# Reshaping an antibody Fv against the FAD assembly factor SdhE

The target is SdhE from Reyranella sp.: MSADTDLETRRKRLLYRSTYRGNKENDILLGQFARAHLGEFGAAELDQYERLLAVGDNDIYDWVSGKVEVPADQDSPVVRKLLAFRVRF

The starting antibody Fv has these heavy and light variable domains: VH: QVQLVQSGAEVKETGESLNISCKVSGNSLVNSIFSWVRQMPGNGLEWMGRISSHNGDTNYRPSFQGHVTISADKSTSTAYLQWRSLKASDTAMYYCARQPSYNSPDYEDPDPHIIWGQGTMVTVSS VL: EIVMTQSPLTLPVTPGAPASISCRSSQSDVESDDLSIADWYLQKPGQSPQLLIYLTDSLYSGVPDRFSGSGSGTDFTLKISRVEAEDVGVYYCMQDFLYLDFGQGTRLEIK

The two are predicted to dock like this:
């Protein structure tokens, strides 16, 4: 299996994990974010994103809304892109 | 292995209330997303909304917001679609569909596990 | 809401011949590096819908490999390399953005 095939399979898996969390606001936010960005992510960015998806919905909401600062051990270029992302309606 | 069984066909009059159900049978994940899809006679598929069973979050297509209520009972793995007051235009086949909620990093399979119920025909006479 | 526009709406096909169904999304602001995502469903006569293709080009478990999907930007295509009698039914494309938006359906018929 080629490295490109592995990345494509990983992107599909992460897209499903982004879109179907079962939290309305985060499904919309992360689903749109993934559609816009996963195609450009290499292995390092996919690692950062997968770590982000392991975070609970309340924490993600608190970060995106500005209620709580992102902890230093969770800060990453991918998280910063998420904070700058604007959901479309 | 996992199946969705919907409640039986209904013949109702305009203005009556109705609650139809969709039950997951077999060994299923507790955390599920249920969708309701309407198909009016001779027409295509129309998604009405969905509910996440673990937290009760709903997302309605705006045209159905306020007309129907989608709910779920986590303990019985059952989703519901409810009308307070039926209209003749509610005559349709109603399907439910279920997929797991991916709110845990432990999901290994990238394939969807979407399953569909057999449909519930609702006929509303004026 | 996104409008998914299918073409053709009725598709008569000789058994064994190929078939192609197009779907266009009204989604605007699609960048060249965005993932182009749509799903395809088949509803056979008297049956519930069944998933054929997810994430534009991934074949769902148990679906014959004569089915394939592709997409670029807002345009998506479902292809059947050799139509069989069991393929009769209505085909729907779908995009899950804010809501699940189905196309109007394409009825595949054997002539």
């Amino acid at each position: 299996m080629s490295a490109d095939t592995d990345l494509e399979t990983r992107r599909k898996r992460l897209l499903y994990r982004s879109t179907y969390r079962g939290n309305k606001e985060n499904d919309i936010l992360l689903g749109q974010f993934a559609r816009a960005h996963l195609g450009e992510f290499g292995a390092a960015e996919l690692d950062q994103y997968e770590r982000l998806l392991a975070v609970g919905d309340n924490d993600i909401y608190d970060w995106v809304s500005g209620k709580v600062e992102v902890p230093a051990d969770q800060d990453s270029p991918v998280v910063r892109k998420l904070l700058a992302f604007r959901v479309r309606f | 292995q996992v199946q969705l069984v919907q409640s039986g066909a209904e013949v109702k009059e305009t203005g009556e209330s109705l609650n139809i159900s969709c039950k997951v049978s077999g060994n299923s994940l507790v955390n599920s997303i249920f969708s309701w899809v309407r198909q009016m006679p001779g027409n295509g598929l129309e998604w009405m909304g969905r509910i996440s069973s673990h937290n009760g979050d709903t997302n309605y297509r705006p045209s159905f917001q306020g007309h129907v209520t989608i709910s779920a009972d986590k303990s019985t793995s059952t989703a519901y679609l409810q009308w307070r007051s039926l209209k003749a235009s509610d005559t349709a086949m109603y399907y439910c569909a279920r997929q797991p909620s991916y709110n845990s990093p432990d999901y290994e399979d990238p394939d969807p596990h979407i399953i569909w119920g057999q449909g519930t025909m609702v006929t509303v006479s004026s | 809401e996104i409008v998914m526009t299918q073409s053709p709406l009725t598709l008569p096909v000789t058994p064994g011949a190929p078939a192609s169904i197009s779907c266009r999304s009204s989604q605007s602001d699609v960048e060249s590096d965005d993932l182009s995502i749509a799903d395809w469903y088949l509803q056979k006569p008297g049956q519930s819908p069944q998933l054929l293709i997810y994430l534009t080009d991934s074949l769902y478990s148990g679906v014959p490999d004569r089915f394939s999907g592709s997409g670029s930007g807002t345009d998506f295509t479902l292809k059947i390399s050799r139509v069989e009698a069991e393929d009769v039914g209505v085909y729907y494309c779908m995009q899950d953005f804010l809501y699940l938006d189905f196309g109007q359906g394409t009825r595949l018929e054997i002539k």

The site centres on a short target loop, Tyr20 to Asn23, and the helices around it. Heavy CDR-H2 hydrogen-bonds to the backbone of Gly22 and Lys24, while CDR-H3 runs along Tyr16, Arg17, Tyr20 and Arg21. The light chain covers a neighbouring surface that includes Lys12, Leu15 and Arg35.

All structures and outcomes here come from a structural model, so they are plausible predictions that no experiment has checked. Numbering is sequential along each chain. Antibody residues are marked heavy or light, and unmarked residues belong to the target.

## Candidate 1: heavy N59T

Heavy N59T comes out ahead of the starting design in the prediction. In CDR-H2, heavy Asn59 lies against Lys24, whereas the threonine only grazes it. The backbone of neighbouring heavy Thr58 gains a hydrogen bond to that lysine, and heavy Asp57 no longer sits close to the like-charged Glu25. Heavy Pro110 loses its contact with Arg13.

Threonine branches at its beta carbon and suits extended backbone, so the benefit may lie in how this strand settles beside the target. The substitution is carried forward into the running best.

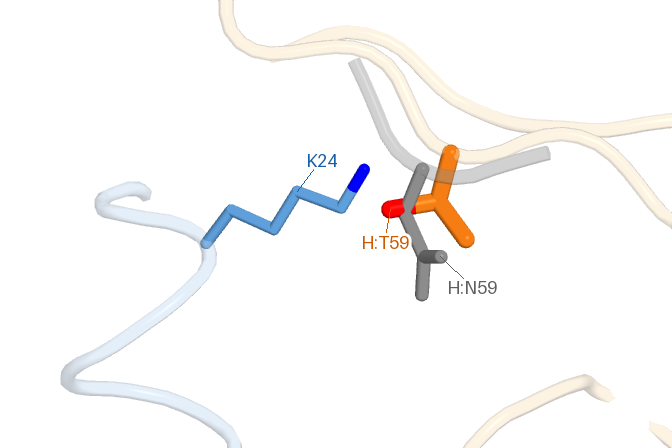
Heavy N59T beside Lys24, with the old side chain in gray, the new one in orange and target residues in blue. In every panel, a dashed line is a polar contact in that particular model; the description keeps to bonds found in a majority of the models.

## Candidate 2: heavy D57I/E108Q

With heavy D57I/E108Q, the design falls far behind the running best, and the model cannot place the antibody reliably. Before the change, heavy Asp57 in CDR-H2 rests against Lys24 and hydrogen-bonds to its backbone, which an isoleucine side chain cannot do. Heavy Glu108 in CDR-H3 only brushes Arg13 and Arg17, though its charge complements them.

The lost backbone bond is a plausible cause, but the two substitutions cannot be separated. Both are dropped.

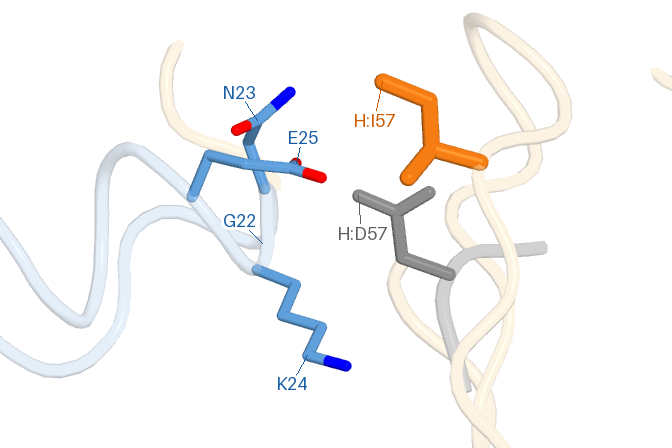
Heavy D57I with the target stretch from Gly22 to Glu25.

## Candidate 3: light F97Y

Light F97Y finishes about level with the running best. In CDR-L3, light Phe97 leans on Gln32, while the tyrosine lies against Arg35 instead. Next door, light Leu98 loses contact with Phe89. The ring seems to exchange one partner for another without net benefit, and phenylalanine stays.

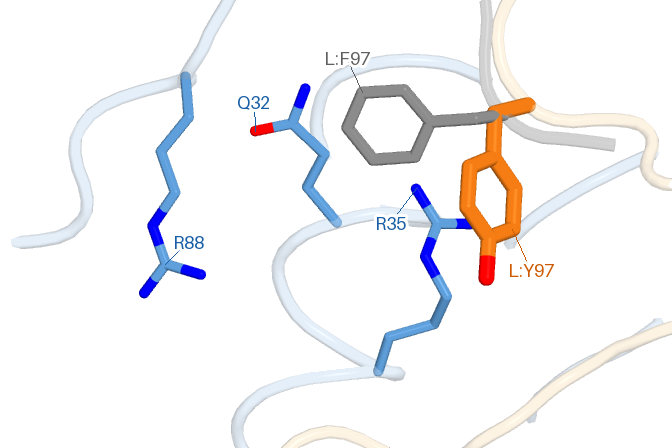
Light F97Y among Gln32, Arg35 and Arg88.

## Candidate 4: light L35I

The prediction hardly separates light L35I from the running best. This CDR-L1 position makes a backbone-to-backbone hydrogen bond with Arg35, which isoleucine keeps while adding contact with Arg35 and Leu38. A main-chain bond can survive a swap between similar hydrophobic side chains, which may explain the tie. Leucine is retained.

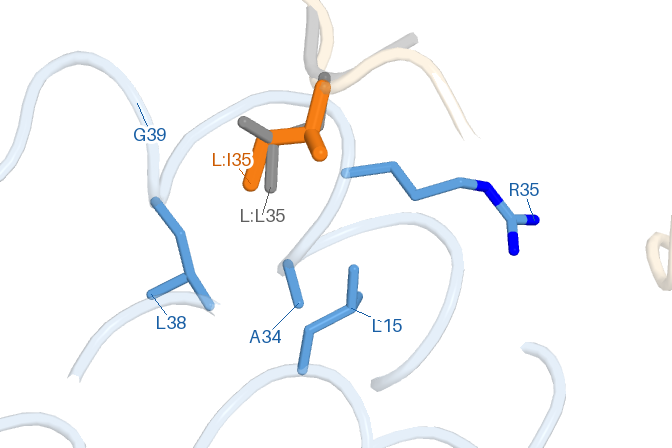
Light L35I with Leu15, Ala34, Arg35, Leu38 and Gly39.

## Candidate 5: heavy Y107D

Heavy Y107D comes out neither ahead nor behind. The ring of heavy Tyr107, in CDR-H3, lies against Arg17, and the shorter aspartate scarcely reaches it. An acid near an arginine looks attractive, but no salt bridge forms. Since losing the ring costs nothing apparent, this contact is probably peripheral. The running best keeps its tyrosine.

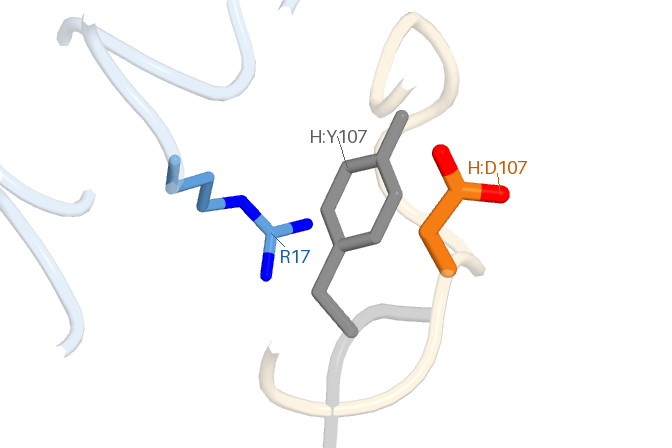
Heavy Y107D near Arg17, with the old binder laid onto the new pose.

## Candidate 6: heavy Y102T

Heavy Y102T moves the design ahead in the prediction. Heavy Tyr102 in CDR-H3 contacts Tyr16, Arg17 and Tyr20, and its backbone hydrogen-bonds to that of Tyr20. Threonine preserves all of this and adds hydrogen bonds to the backbone of Arg17, Tyr20 and Arg21.

The target's helix ends here and turns into the loop, a setting in which backbone groups often lack partners. A hydroxyl held close to the antibody's main chain can probably reach them where tyrosine's distant hydroxyl cannot.

Elsewhere, heavy Asn103 gains a hydrogen bond to the target's Asp57, light Asp29 forms a salt bridge with Arg88, and light Leu35 meets Leu15. Light Ser58 loses its bond to Lys12. Heavy Thr102 joins the running best.

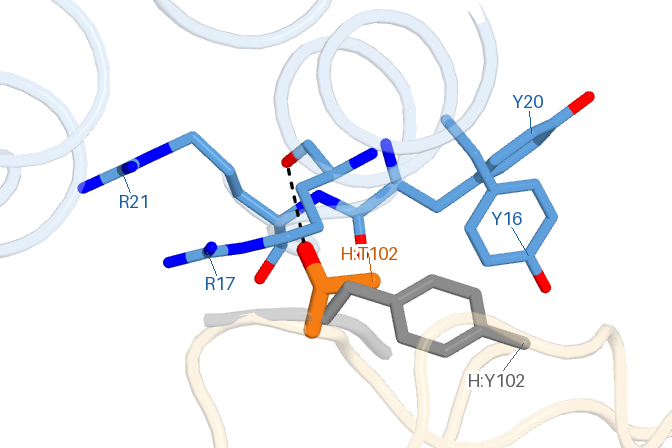
Heavy Y102T against Tyr16, Arg17, Tyr20 and Arg21.

## Candidate 7: heavy N103R/P112W

The CDR-H3 pair heavy N103R/P112W comes out behind. Heavy Asn103 lies against Arg21 and hydrogen-bonds to the target's Asp57. Arginine trades that bond for one to the Leu53 backbone and brings a positive charge close to Arg21. Heavy Trp112 contacts Tyr16, as the proline does.

Heavy Asp109 gains a salt bridge with Arg13, but heavy Thr102 loses its bond to the Arg21 backbone and heavy His54 leaves Gly22. Charge repulsion could disturb the hold on the loop, as could replacing a rigid proline with a bulky ring. Neither substitution is kept.

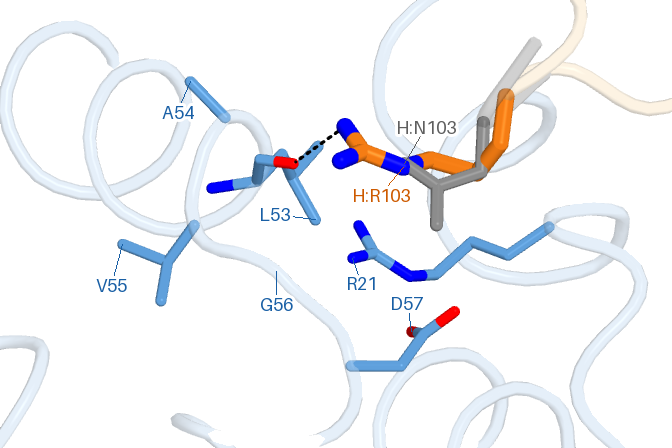
Heavy N103R with Arg21 and the target segment from Leu53 to Asp57.

## Candidate 8: light L35I

Light L35I, now alongside heavy Thr102, ends up even with the running best. Here light Leu35 touches Arg11, Leu15, Leu38 and Gly39, while isoleucine concentrates on Arg35 and Leu38. The backbone bond to Arg35 persists. Light Asp29 loses its salt bridge with Arg88 at no evident cost, suggesting that this pairing matters little. Leucine remains.

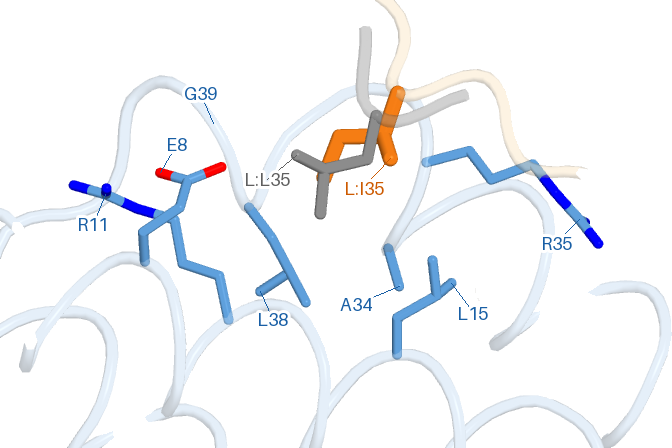
Light L35I amid Arg11, Leu15, Arg35, Leu38 and nearby target residues.

## Candidate 9: heavy D111N

Heavy D111N leaves the design behind in the prediction. Neither aspartate nor asparagine at this CDR-H3 position makes a steady contact with the target, so the effect appears indirect. Heavy Thr102 loses contact with Tyr16 and Arg17, including its bond to the Arg17 backbone, and engages Arg21 more closely. Heavy Tyr107 takes up a bond to the Arg17 backbone.

The aspartate may help shape CDR-H3, or its charge may suit this basic face of the target, though the contacts establish neither. It stays in place.

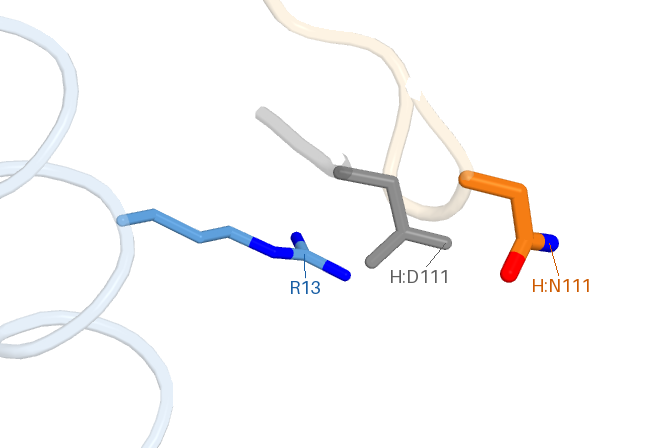
Heavy D111N shown with Arg13.

## Candidate 10: light F97Y

On the current running best, light F97Y makes no appreciable difference. Both rings touch Gln32 and Arg35, and tyrosine adds a hydrogen bond to Gln32. Meanwhile light Asp29 parts from Arg88, and light Leu35 from Leu15. The new bond may be offset by those losses, or may be worth little because water can satisfy the same groups. The substitution is not adopted.

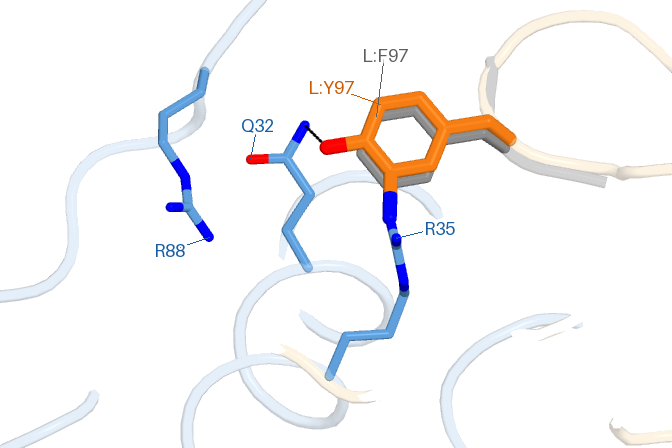
Light F97Y beside Gln32, Arg35 and Arg88.

## Candidate 11: heavy R50H/S101D

Heavy R50H/S101D lands far behind, and the antibody shifts on the target. Heavy Arg50 in CDR-H2 only skims Tyr20, and the histidine skims Gly22. Heavy Ser101 in CDR-H3 sits at the edge of Tyr20, Arg21 and Gly22, while the aspartate keeps just a faint contact with Arg21.

In the shifted pose, heavy Ile33 leaves Tyr20 and heavy Ser52 loses its hold on Gly22. New contacts, including a hydrogen bond from heavy Asn103 to Arg21, do not compensate. Both substitutions make the antibody more negative beside the target loop, but this candidate cannot say which does the harm. Both are discarded.

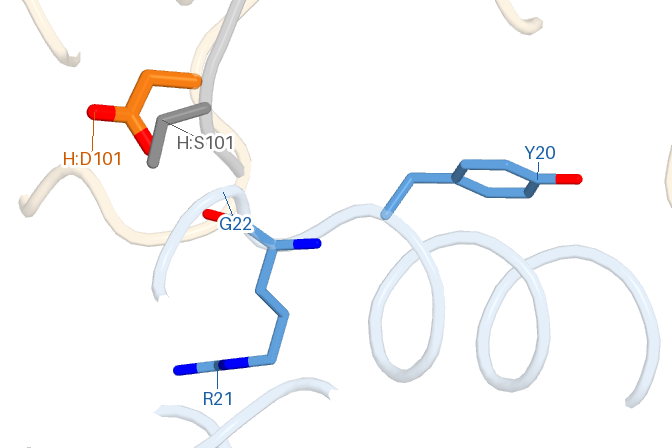
Heavy S101D next to Tyr20, Arg21 and Gly22.

## Candidate 12: light D57N

Light D57N draws level with the running best. In CDR-L2, the salt bridge from light Asp57 to Lys12 becomes a neutral hydrogen bond, and light Ser58 regains its own bond to the lysine. Lys12 appears to be served equally well by either arrangement of polar partners. Aspartate is kept.

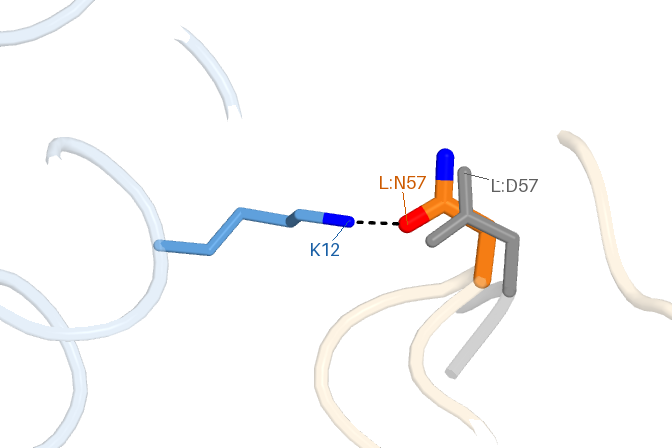
Light D57N facing Lys12.

## Candidate 13: heavy T59I / light F97Y

Together, heavy T59I and light F97Y come out ahead. Where heavy Thr59 grazes Lys24, isoleucine rests firmly against it, and its hydrocarbon suits the aliphatic stem of a lysine. Light Tyr97 keeps Arg35 but gives up Gln32.

Heavy Arg50 gains a salt bridge with Asp27, heavy Tyr107 meets Arg17, and light Leu35 reaches Lys12. The heavy Thr58 bond to Lys24 disappears, as do the light chain's contacts with Arg88 and Phe89.

Light F97Y alone is neutral on this same background, which points to the isoleucine, although the two could cooperate. Contact with Lys24 is unlikely to be the whole story, since the original asparagine also makes it. Beta branching, shared by threonine and isoleucine, may contribute. Both substitutions enter the running best.

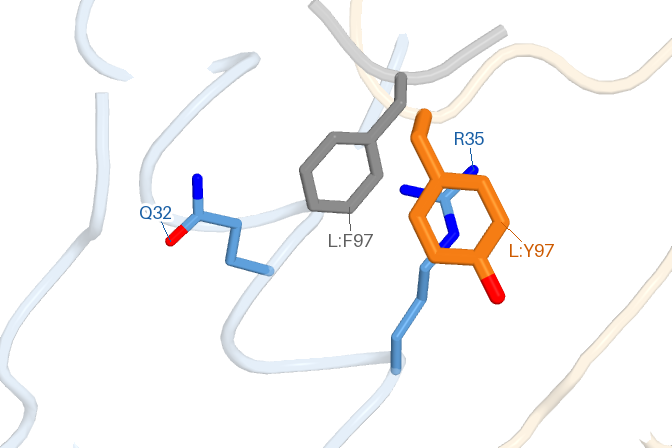
Light F97Y with Gln32 and Arg35.

## Candidate 14: light D34Q/L35M

The CDR-L1 pair light D34Q/L35M leaves the prediction essentially unchanged. Light Asp34 brushes Arg35 and Ala36, whereas glutamine lies along Arg35. Light Met35 retains the backbone bond to Arg35 and contacts with Arg11, Lys12 and Leu38, but loses leucine's packing with Leu15 and Arg35. Light Asp33 is no longer close to the like-charged Glu40. Small gains and losses seem to cancel, and the pair is set aside.

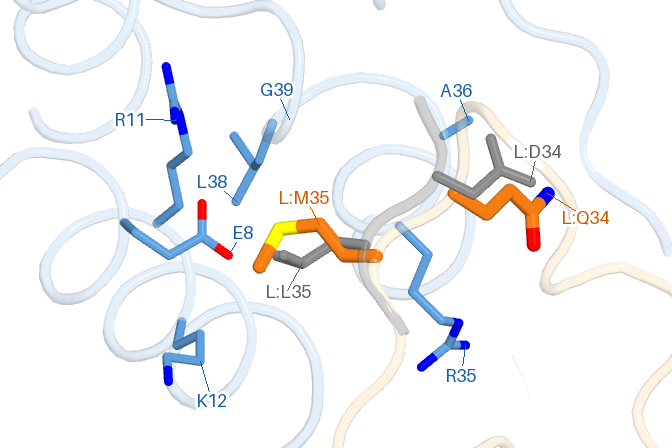
Light D34Q/L35M with Arg11, Lys12, Arg35, Leu38 and their neighbours.

## Candidate 15: heavy S101D

Heavy S101D on its own falls far behind, with no dependable placement of the antibody. The serine makes only glancing contact with Tyr20, Arg21 and Gly22, but it directly precedes heavy Thr102. A larger, charged group may fit poorly so close to the target's backbone, despite the nearby arginine. This suggests that the aspartate could also account for candidate 11, leaving the effect of heavy R50H unknown. Serine stays.

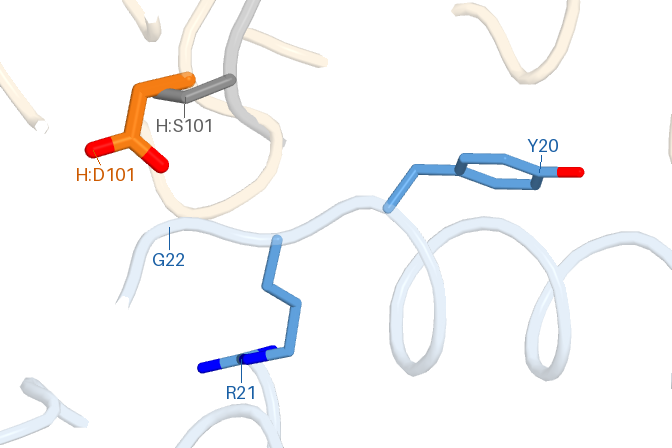
Heavy S101D at the loop residues Tyr20, Arg21 and Gly22.

## What SdhE asks of a binder

The best design overall is candidate 13, which differs from the start by heavy N59I/Y102T and light F97Y. It comes out far ahead of the start in the prediction, with a confidently modelled interface.

Its sequence is: VH: QVQLVQSGAEVKETGESLNISCKVSGNSLVNSIFSWVRQMPGNGLEWMGRISSHNGDTIYRPSFQGHVTISADKSTSTAYLQWRSLKASDTAMYYCARQPSTNSPDYEDPDPHIIWGQGTMVTVSS VL: EIVMTQSPLTLPVTPGAPASISCRSSQSDVESDDLSIADWYLQKPGQSPQLLIYLTDSLYSGVPDRFSGSGSGTDFTLKISRVEAEDVGVYYCMQDYLYLDFGQGTRLEIK

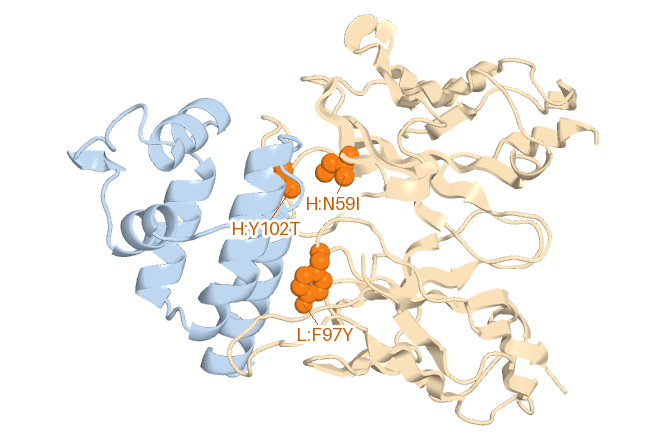
The whole final complex, with the target in pale blue, the antibody in pale orange and side chains that differ from the start as orange spheres.

The predictions favor a binder that satisfies the target's backbone from Arg17 to Lys24 with short polar side chains. Threonine at heavy 102 is the clearest example, supported by heavy Ser52 and Asn55 at Gly22, heavy Asn103 at Arg21 and heavy Asp57 at Lys24. They also favor a beta-branched residue at heavy 59, with isoleucine against Lys24 in the best design, where heavy Arg50 pairs with Asp27.

On the light chain, Asp96 engages Tyr20 and Arg35, although no candidate varies it. The other positions tried are permissive: an aliphatic residue at light 35 that keeps the backbone bond to Arg35, phenylalanine or tyrosine at light 97, and aspartate or asparagine at light 57 facing Lys12.

The predictions argue against aspartate at heavy 101 and against replacing heavy Asp111 with asparagine, even though neither position makes much direct contact. Heavy D57I/E108Q and N103R/P112W are also disfavored, though only as pairs. Around the Tyr20 loop, small side chains and well-placed backbone hydrogen bonds appear to count for more than added bulk or charge.